Scientist: The target is a STAS/SEC14 domain-containing protein from Malikia: MPCEIIWEHKGVLKRLSGHVSADEFVRSVEAIQADPRFDDIRYVINDFSHVSSHELDADLLQELAAIQYGAQASNPQVRAVYAGLKNDPELAQLLQSILIGSKRSVYRVALFDTLPQARDWLQGEMRSAWRSGLGTRASTG

The starting minibinder is: MEEKFEKFMKELEKAIKELKKEGKEYEKEFNSPYRPRRFRRAFKWFLRLYGKRAFKKFKKEVEEEEK

In silico complex, binder last:
Amino acid sequence: MPCEIIWEHKGVLKRLSGHVSADEFVRSVEAIQADPRFDDIRYVINDFSHVSSHELDADLLQELAAIQYGAQASNPQVRAVYAGLKNDPELAQLLQSILIGSKRSVYRVALFDTLPQARDWLQGEMRSAWRSGLGTRASTG
Amino acid sequence: MEEKFEKFMKELEKAIKELKKEGKEYEKEFNSPYRPRRFRRAFKWFLRLYGKRAFKKFKKEVEEEEK
């Protein structure tokens, strides 16, 4: 299964493996965004650790930037995470230039060499949001 | 192509910010006493689709200019 979607308590793990086609990747993005659970998640992890080859090129990533910007505007809390990139520096550079660029604060996209690094970062992000809520909790519902 | 894409993304950002602002104003006037949850879901879905549709239009325009 090249794009396996695994729903977790606060997010989605997308386990990618083998050959990842452009169409399969976009369909996986659209399937996650079409699900009602997307309204409440805080992250989507794209894990490339087991990918042998892929069709993610500049044209596809430009399309994804537009799709993800619309999705993140509708759920500003969600973070798109790309992990497992240590063996594919070319893809990491494309992701950096196209998805992150000068608009990182709007898109909330992050890149990591490994899945454990991404997981550690997400835990820190969620703990910081929790402490901020406890210390300056808004009482309006 | 990169300059055209960056211009497109700036225009998309402006369009989505305006749509969010208008959607919030519409929600206050239309859904205040009734069913704001249905409107919020429909509007979120609209925003998710907007980026893809805008990009498809952008790509068509670029392809026509290259002919």

All structures and binding outcomes here come from computation, not measurement.

What does M9I/R41N/G51F do to the binder?

Colleague: Met9 rests against target Ala65 and Ala66, Arg41 grazes target Asp39, and Gly51 grazes target Ala66 and Ile67. The mutant is predicted to bind much more weakly, with no reliable placement. A phenylalanine may not fit where glycine sat so near the target, though the other mutations could contribute.

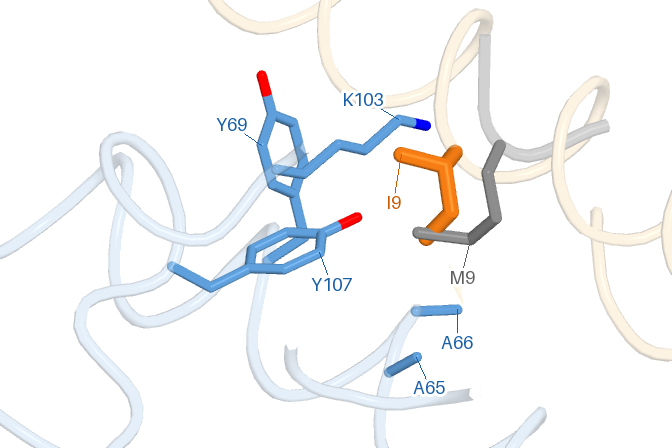
M9I overlaid on the parent's pose near target Ala65, Ala66 and Tyr69, with old side chains gray, new ones orange and target residues blue. Throughout, dashed lines are the polar contacts of just the one model drawn; the discussion ignores those that don't recur across predictions.

Scientist: And K20E/G51A?

Colleague: Besides changing Gly51, this replaces a lysine that hydrogen-bonds to the backbone of target Ala73. Predicted binding is far weaker, and the pose is uncertain. Glutamate cannot donate that bond, which may matter.

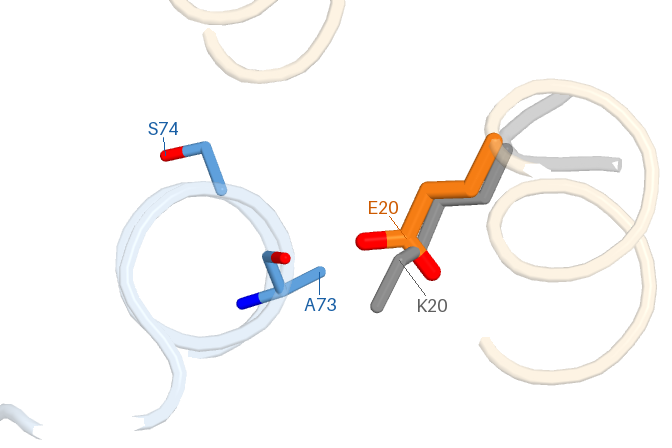
K20E beside target Ala73 and Ser74.

Scientist: What about R41E/K52R/K59E?

Colleague: Arg41 lies near target Asp39, while Lys52 and Lys59 form salt bridges with target Glu30 and Asp59. This mutant is predicted to bind much more weakly, without a dependable pose. The new glutamates would face acidic residues, so repulsion is plausible.

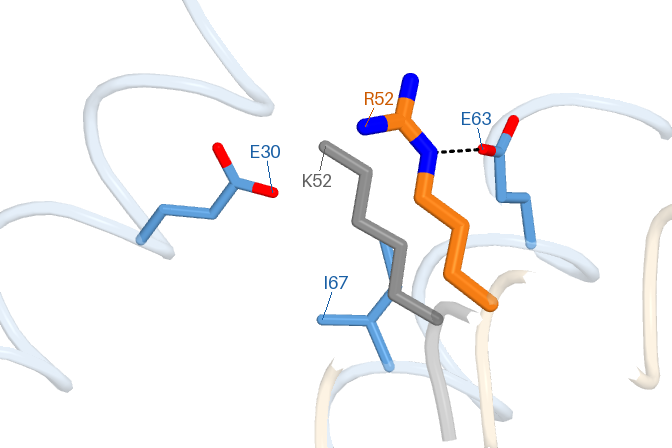
K52R near target Glu30, Glu63 and Ile67.

Scientist: How does E2D/K44R/K52I fare?

Colleague: Glu2 has no steady contact, Lys44 leans on target Ser74, and Lys52 touches target Ile67 as well as Glu30. It is predicted to bind more tightly and becomes the parent sequence. Asp2 brushes target Gln62, Arg44 adds target Asp39, and Ile52 sits against Glu30 and Ile67. Binder Lys56 takes over the Glu30 salt bridge, and Arg41 hydrogen-bonds to the backbone of target Pro36. Isoleucine may suit the hydrophobic Ile67 while the charge pairing survives, but no mutation is isolated.

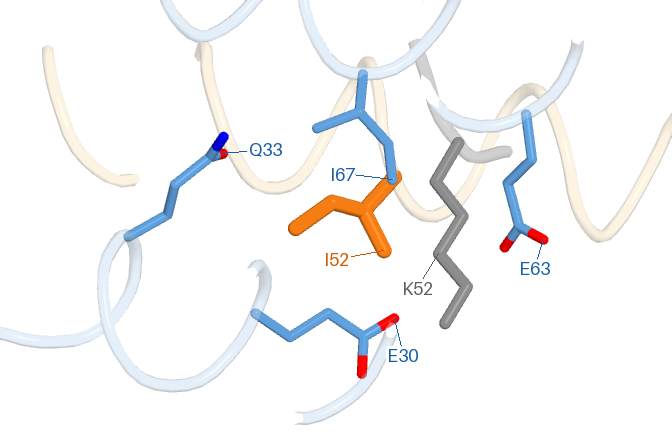
K52I near target Glu30 and Ile67.

Scientist: What happens with D2N/F5V/E6M/F55V?

Colleague: Asp2 and Phe5 meet target Gln62, Glu6 pairs with target Arg104, and Phe55 covers target Gln62, Glu63 and Ala66. The prediction is much weaker binding, with no settled pose. Losing two aromatic rings and a salt bridge probably strips away too much interface.

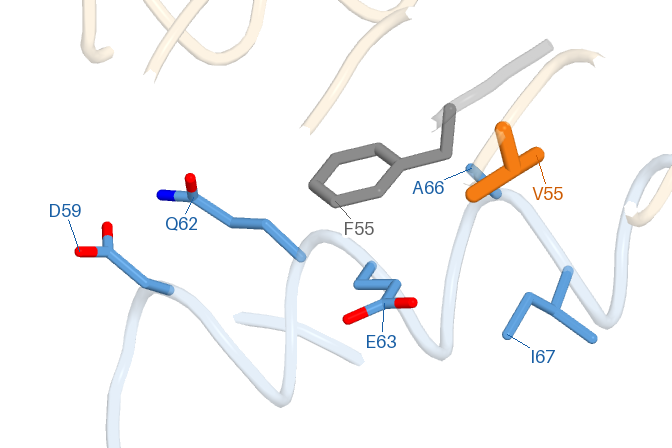
F55V facing target Gln62, Glu63 and Ala66.

Scientist: And D2N/F55L, at two of those positions?

Colleague: Again the light Asp2 contact and the broad Phe55 contact are involved. The mutant is predicted to bind far more weakly and cannot be placed reliably. Leucine is hydrophobic but may not replace a flat ring, although D2N accompanies both Phe55 mutations.

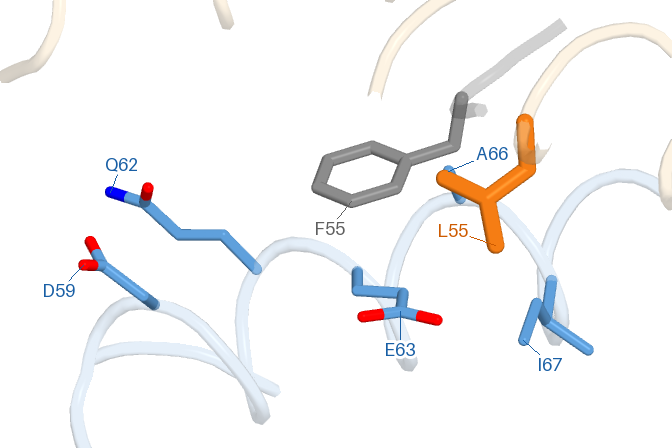
F55L facing target Gln62, Glu63 and Ala66.

Scientist: What does R44K/G51A give?

Colleague: Arg44 lies against target Asp39 and Ser74, and Gly51 skims target Ala66. Tighter binding is predicted, so this is the new parent sequence. Lys44 keeps both partners, Ala51 also brushes target Gly70, and binder Glu6 reaches target Lys103. Alanine may steady the helix while fitting a narrow gap. Evidently it is tolerated here, which casts suspicion on K20E in the earlier pairing.

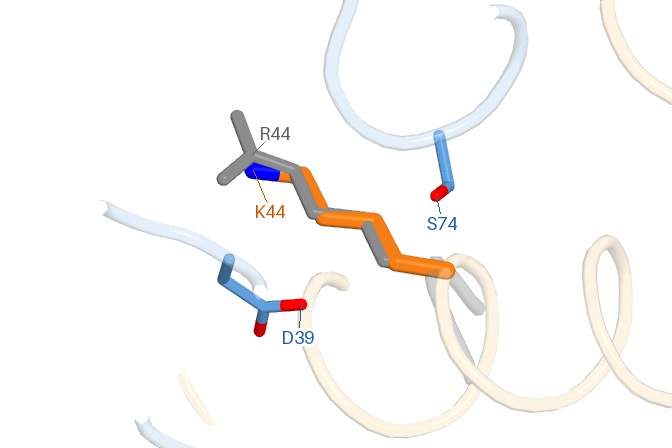
R44K beside target Asp39 and Ser74.

Scientist: How about I16F/K20E/A54S?

Colleague: Ile16 touches target Tyr69, Lys20 bonds to the target's Ala73 backbone, and Ala54 has no steady contact. It is predicted to bind much more weakly. Phe16 spreads across target Tyr69, Gly70 and Ala73, but Glu20 only grazes Ala73. The lost hydrogen bond may cost something, and serine favors helices less than alanine does.

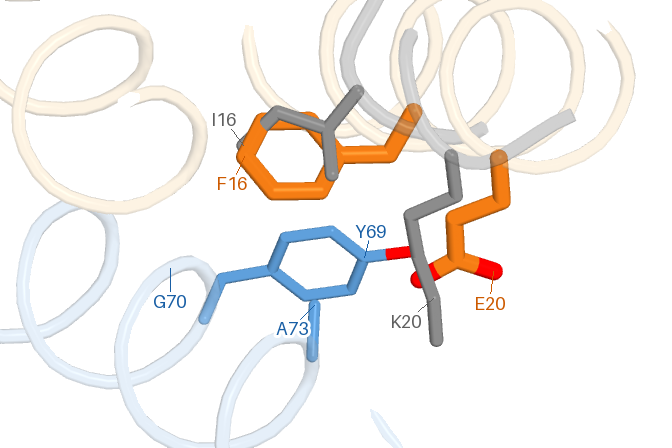
I16F and K20E near target Tyr69, Gly70 and Ala73.

Scientist: And I16N/F55S?

Colleague: Ile16 meets target Tyr69, and Phe55 spans target Gln62, Glu63 and Ala66. Predicted binding drops sharply, leaving no trustworthy pose. Small polar side chains probably cannot supply the packing these positions provide.

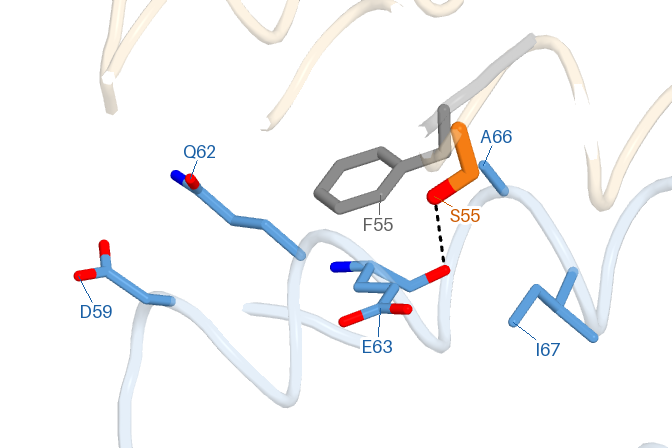
F55S facing target Gln62, Glu63 and Ala66.

Scientist: What about I16F/K20E/W45K/K57E?

Colleague: Along with the residues at target Tyr69 and Ala73, this changes Trp45, which rests on target Gln33 and Ala34, and Lys57, which lacks a steady partner. The mutant is predicted to bind more weakly. Phe16 again broadens its contact, but Glu20 lacks the hydrogen bond and Lys45 merely brushes Ala34. Those losses may explain the decline, though the contacts don't show why it is milder than with I16F/K20E/A54S.

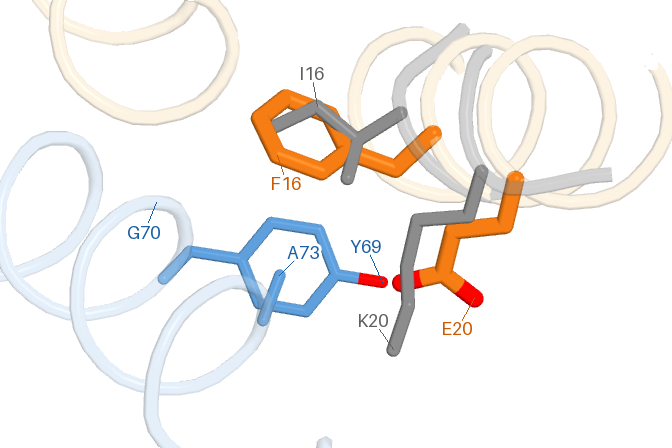
I16F and K20E beside target Tyr69, Gly70 and Ala73.

Scientist: What comes of F5W/M9V/R41F/W45H?

Colleague: On the target, Phe5 contacts Gln62 and Arg104, Met9 contacts Ala66, Arg41 skims Pro36 and Asp39, and Trp45 covers Gln33 and Ala34. Much weaker binding is predicted, with the placement unresolved. Reshaping contacts on both helices while removing a positive charge near Asp39 may be too disruptive.

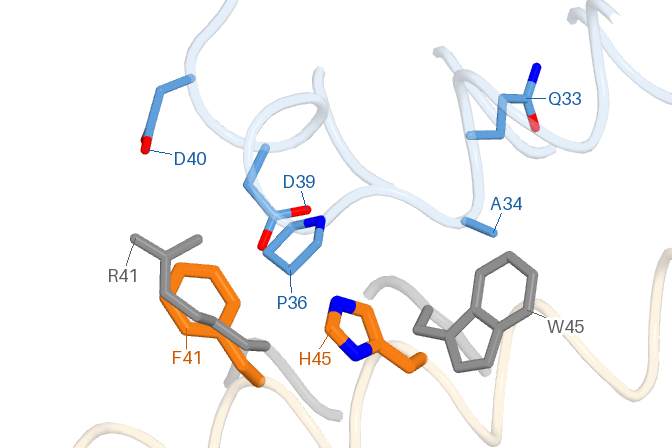
W45H and R41F overlaid on the parent's pose near target Gln33, Ala34, Pro36 and Asp39.

Scientist: And E6W/R48H?

Colleague: Glu6 touches target Lys103 and pairs with Arg104. Arg48 forms a salt bridge with target Asp39, hydrogen-bonds to Ser74 and the Gln33 backbone, and lies against Phe38 and Ala71. This one is predicted to bind far more weakly, with no clear pose. Histidine, shorter and mostly neutral, is unlikely to sustain that network, and tryptophan cannot keep Glu6's salt bridge.

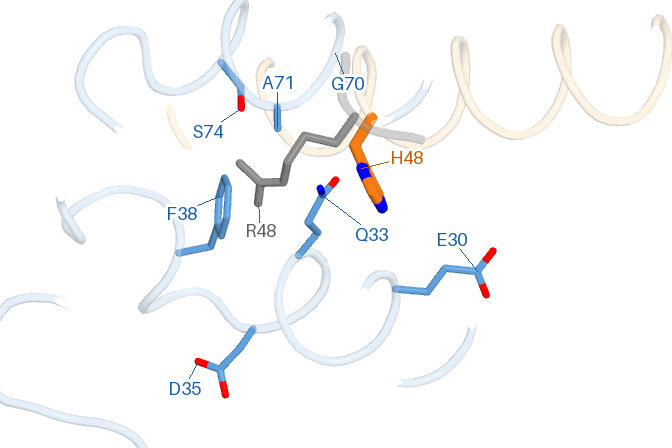
R48H overlaid on the parent's pose near target Gln33, Phe38, Ala71 and Ser74.

Scientist: How does L12I/E13Q/K20M/I52V do?

Colleague: The target partners are Ala66 for Leu12, Tyr69 for Glu13, Ala73 for Lys20, and Glu30 and Ile67 for Ile52. Binding is predicted to be much weaker, and no pose is convincing. Methionine cannot make Lys20's hydrogen bond and valine shortens the reach toward Ile67, so modest losses may add up.

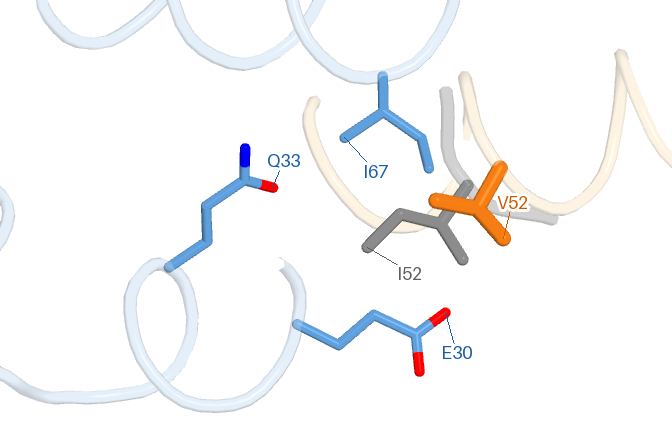
I52V near target Glu30 and Ile67.

Scientist: What about I16F/P33G/R37Y?

Colleague: Ile16 touches target Tyr69, while binder Pro33, in a loop, and Arg37 have no steady contact. The mutant is predicted to bind much more weakly. Phe16 makes its wider contact, though Glu6 loses target Lys103 and Trp45 loses target Gln33. Gly33 and Tyr37 engage nothing steadily, so the contacts explain little. Glycine might loosen the loop.

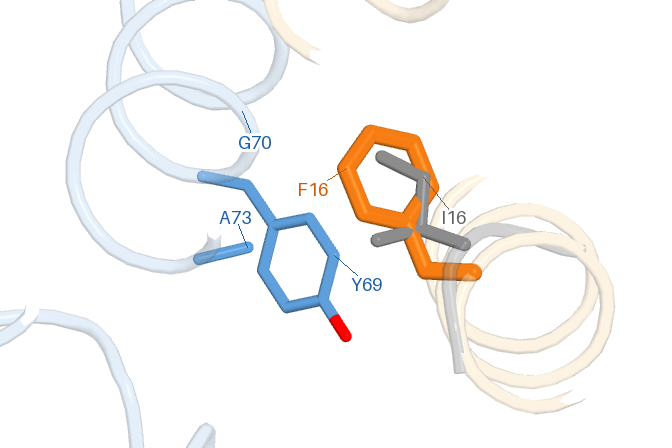
I16F against target Tyr69, Gly70 and Ala73.

Scientist: And R41K/A51L?

Colleague: Both residues make light contact, Arg41 with target Pro36 and Asp39, and Ala51 with target Ala66 and Gly70. The prediction is far weaker binding and no reliable pose. Since lysine preserves the charge, I suspect leucine crowds position 51, as phenylalanine may have, but R41K cannot be excluded.

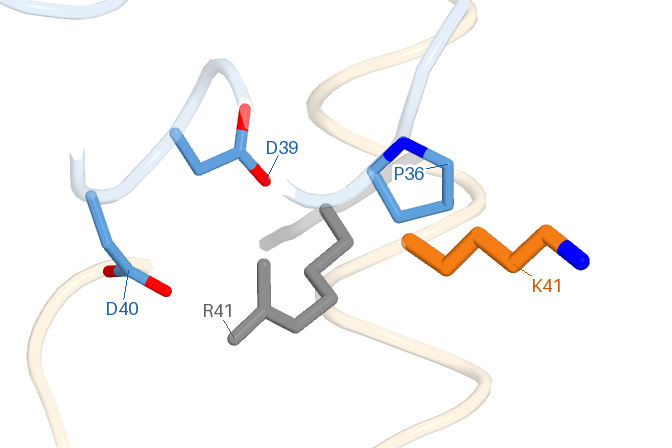
R41K overlaid on the parent's pose near target Pro36, Asp39 and Asp40.

Scientist: What does K10E/E11D/I16F/L19F do?

Colleague: Of these, only Ile16 has a steady partner, target Tyr69. This mutant is predicted to bind more tightly and becomes the parent sequence. Phe16 covers target Tyr69, Gly70 and Ala73, and binder Met9 and Leu12 join it on Tyr69. Glu10 brushes target Lys103 and Arg104, and Glu6 gains a salt bridge with Lys103, although Lys59 loses its bridge to target Asp59. Asp11 and Phe19 make no steady contact. Better charge matching and wider packing may both help, but I16F also appears in mutants predicted to bind more weakly, so it cannot take the credit alone.

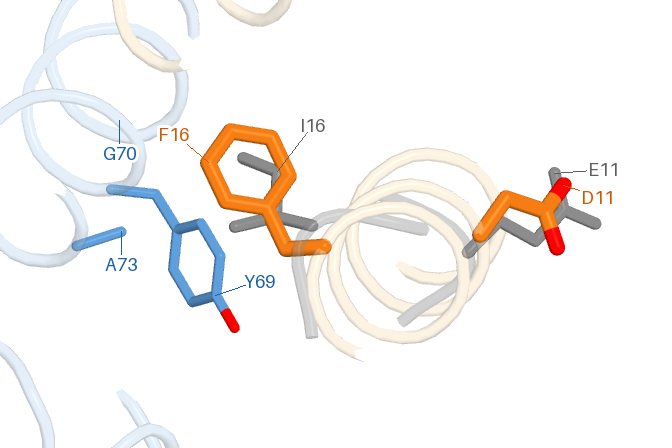
I16F and E11D, with target Tyr69, Gly70 and Ala73.

Scientist: And E18K/K20E/W45K?

Colleague: Glu18 has no steady partner, Lys20 now only grazes target Ala73, and Trp45 rests on target Gln33 and Ala34. It is predicted to bind more weakly. None of the new residues holds a steady contact, and Glu6 loses its bridge to target Lys103 while Glu10 gains one to Arg104. Losing the tryptophan's broad surface is a plausible cause.

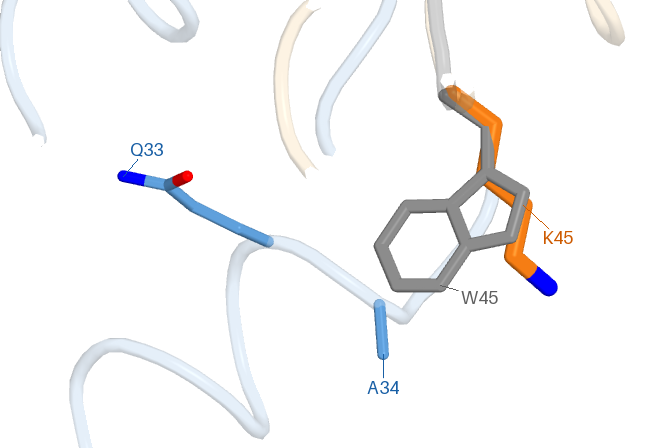
W45K near target Gln33 and Ala34.

Scientist: What about F8L/F16R/R48E/K59T?

Colleague: Phe8 sits on target Ala66, Phe16 covers the target's Tyr69 patch, Arg48 holds its network around target Asp39, and Lys59 skims target Glu63. Predicted binding is far weaker, with no dependable placement. Glu48 would probably repel Asp39, and Arg16 would put a charge on a largely nonpolar patch.

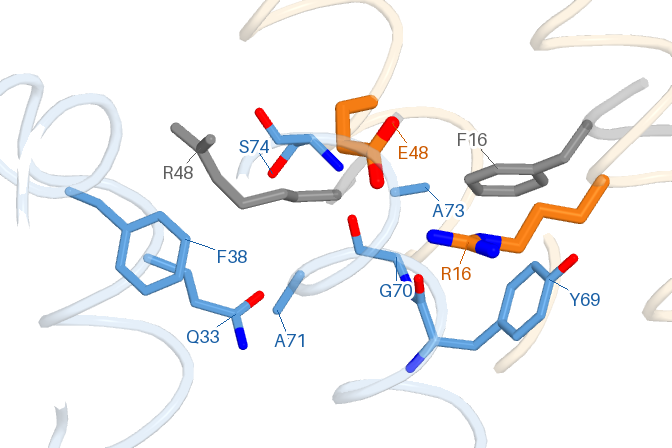
R48E and F16R overlaid on the parent's pose near target Gln33, Phe38, Tyr69 and Ser74.

Scientist: Which design is best overall?

Colleague: The one carrying E2D/K10E/E11D/I16F/L19F/G51A/K52I, which is predicted to bind much more tightly than the starting design: MDEKFEKFMEDLEKAFKEFKKEGKEYEKEFNSPYRPRRFRRAFKWFLRLYAIRAFKKFKKEVEEEEK

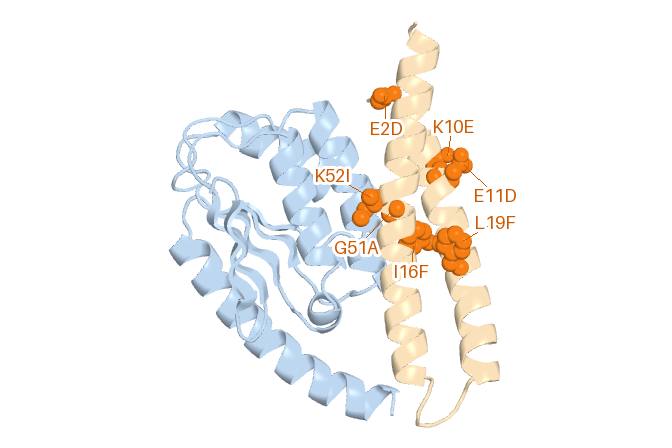
The final complex, with the target pale blue, the binder pale orange and side chains that differ from the start as orange spheres.

Scientist: So what does this target want from a binder?

Colleague: The predictions favor hydrophobic coverage of the target helix running from Gln62 to Ser74, using binder Phe5, Phe8, Met9, Leu12, Phe16, Leu47, Ile52 and Phe55, with Trp45 on target Gln33 and Ala34. They favor a small residue at binder position 51.

Around that core, they favor matched charges. Binder Arg48 anchors a network around target Asp39, Arg41 pairs with target Asp39 and Asp40, and Lys56 pairs with target Glu30. Binder Glu6, Glu10 and Glu13 face the target's basic Lys103 and Arg104 patch.

They disfavor bulk at binder position 51, smaller side chains at 45 or 55, acids at 41 or 48, and replacing Lys20. Since the mutations always come in groups, these preferences for individual positions remain inferences.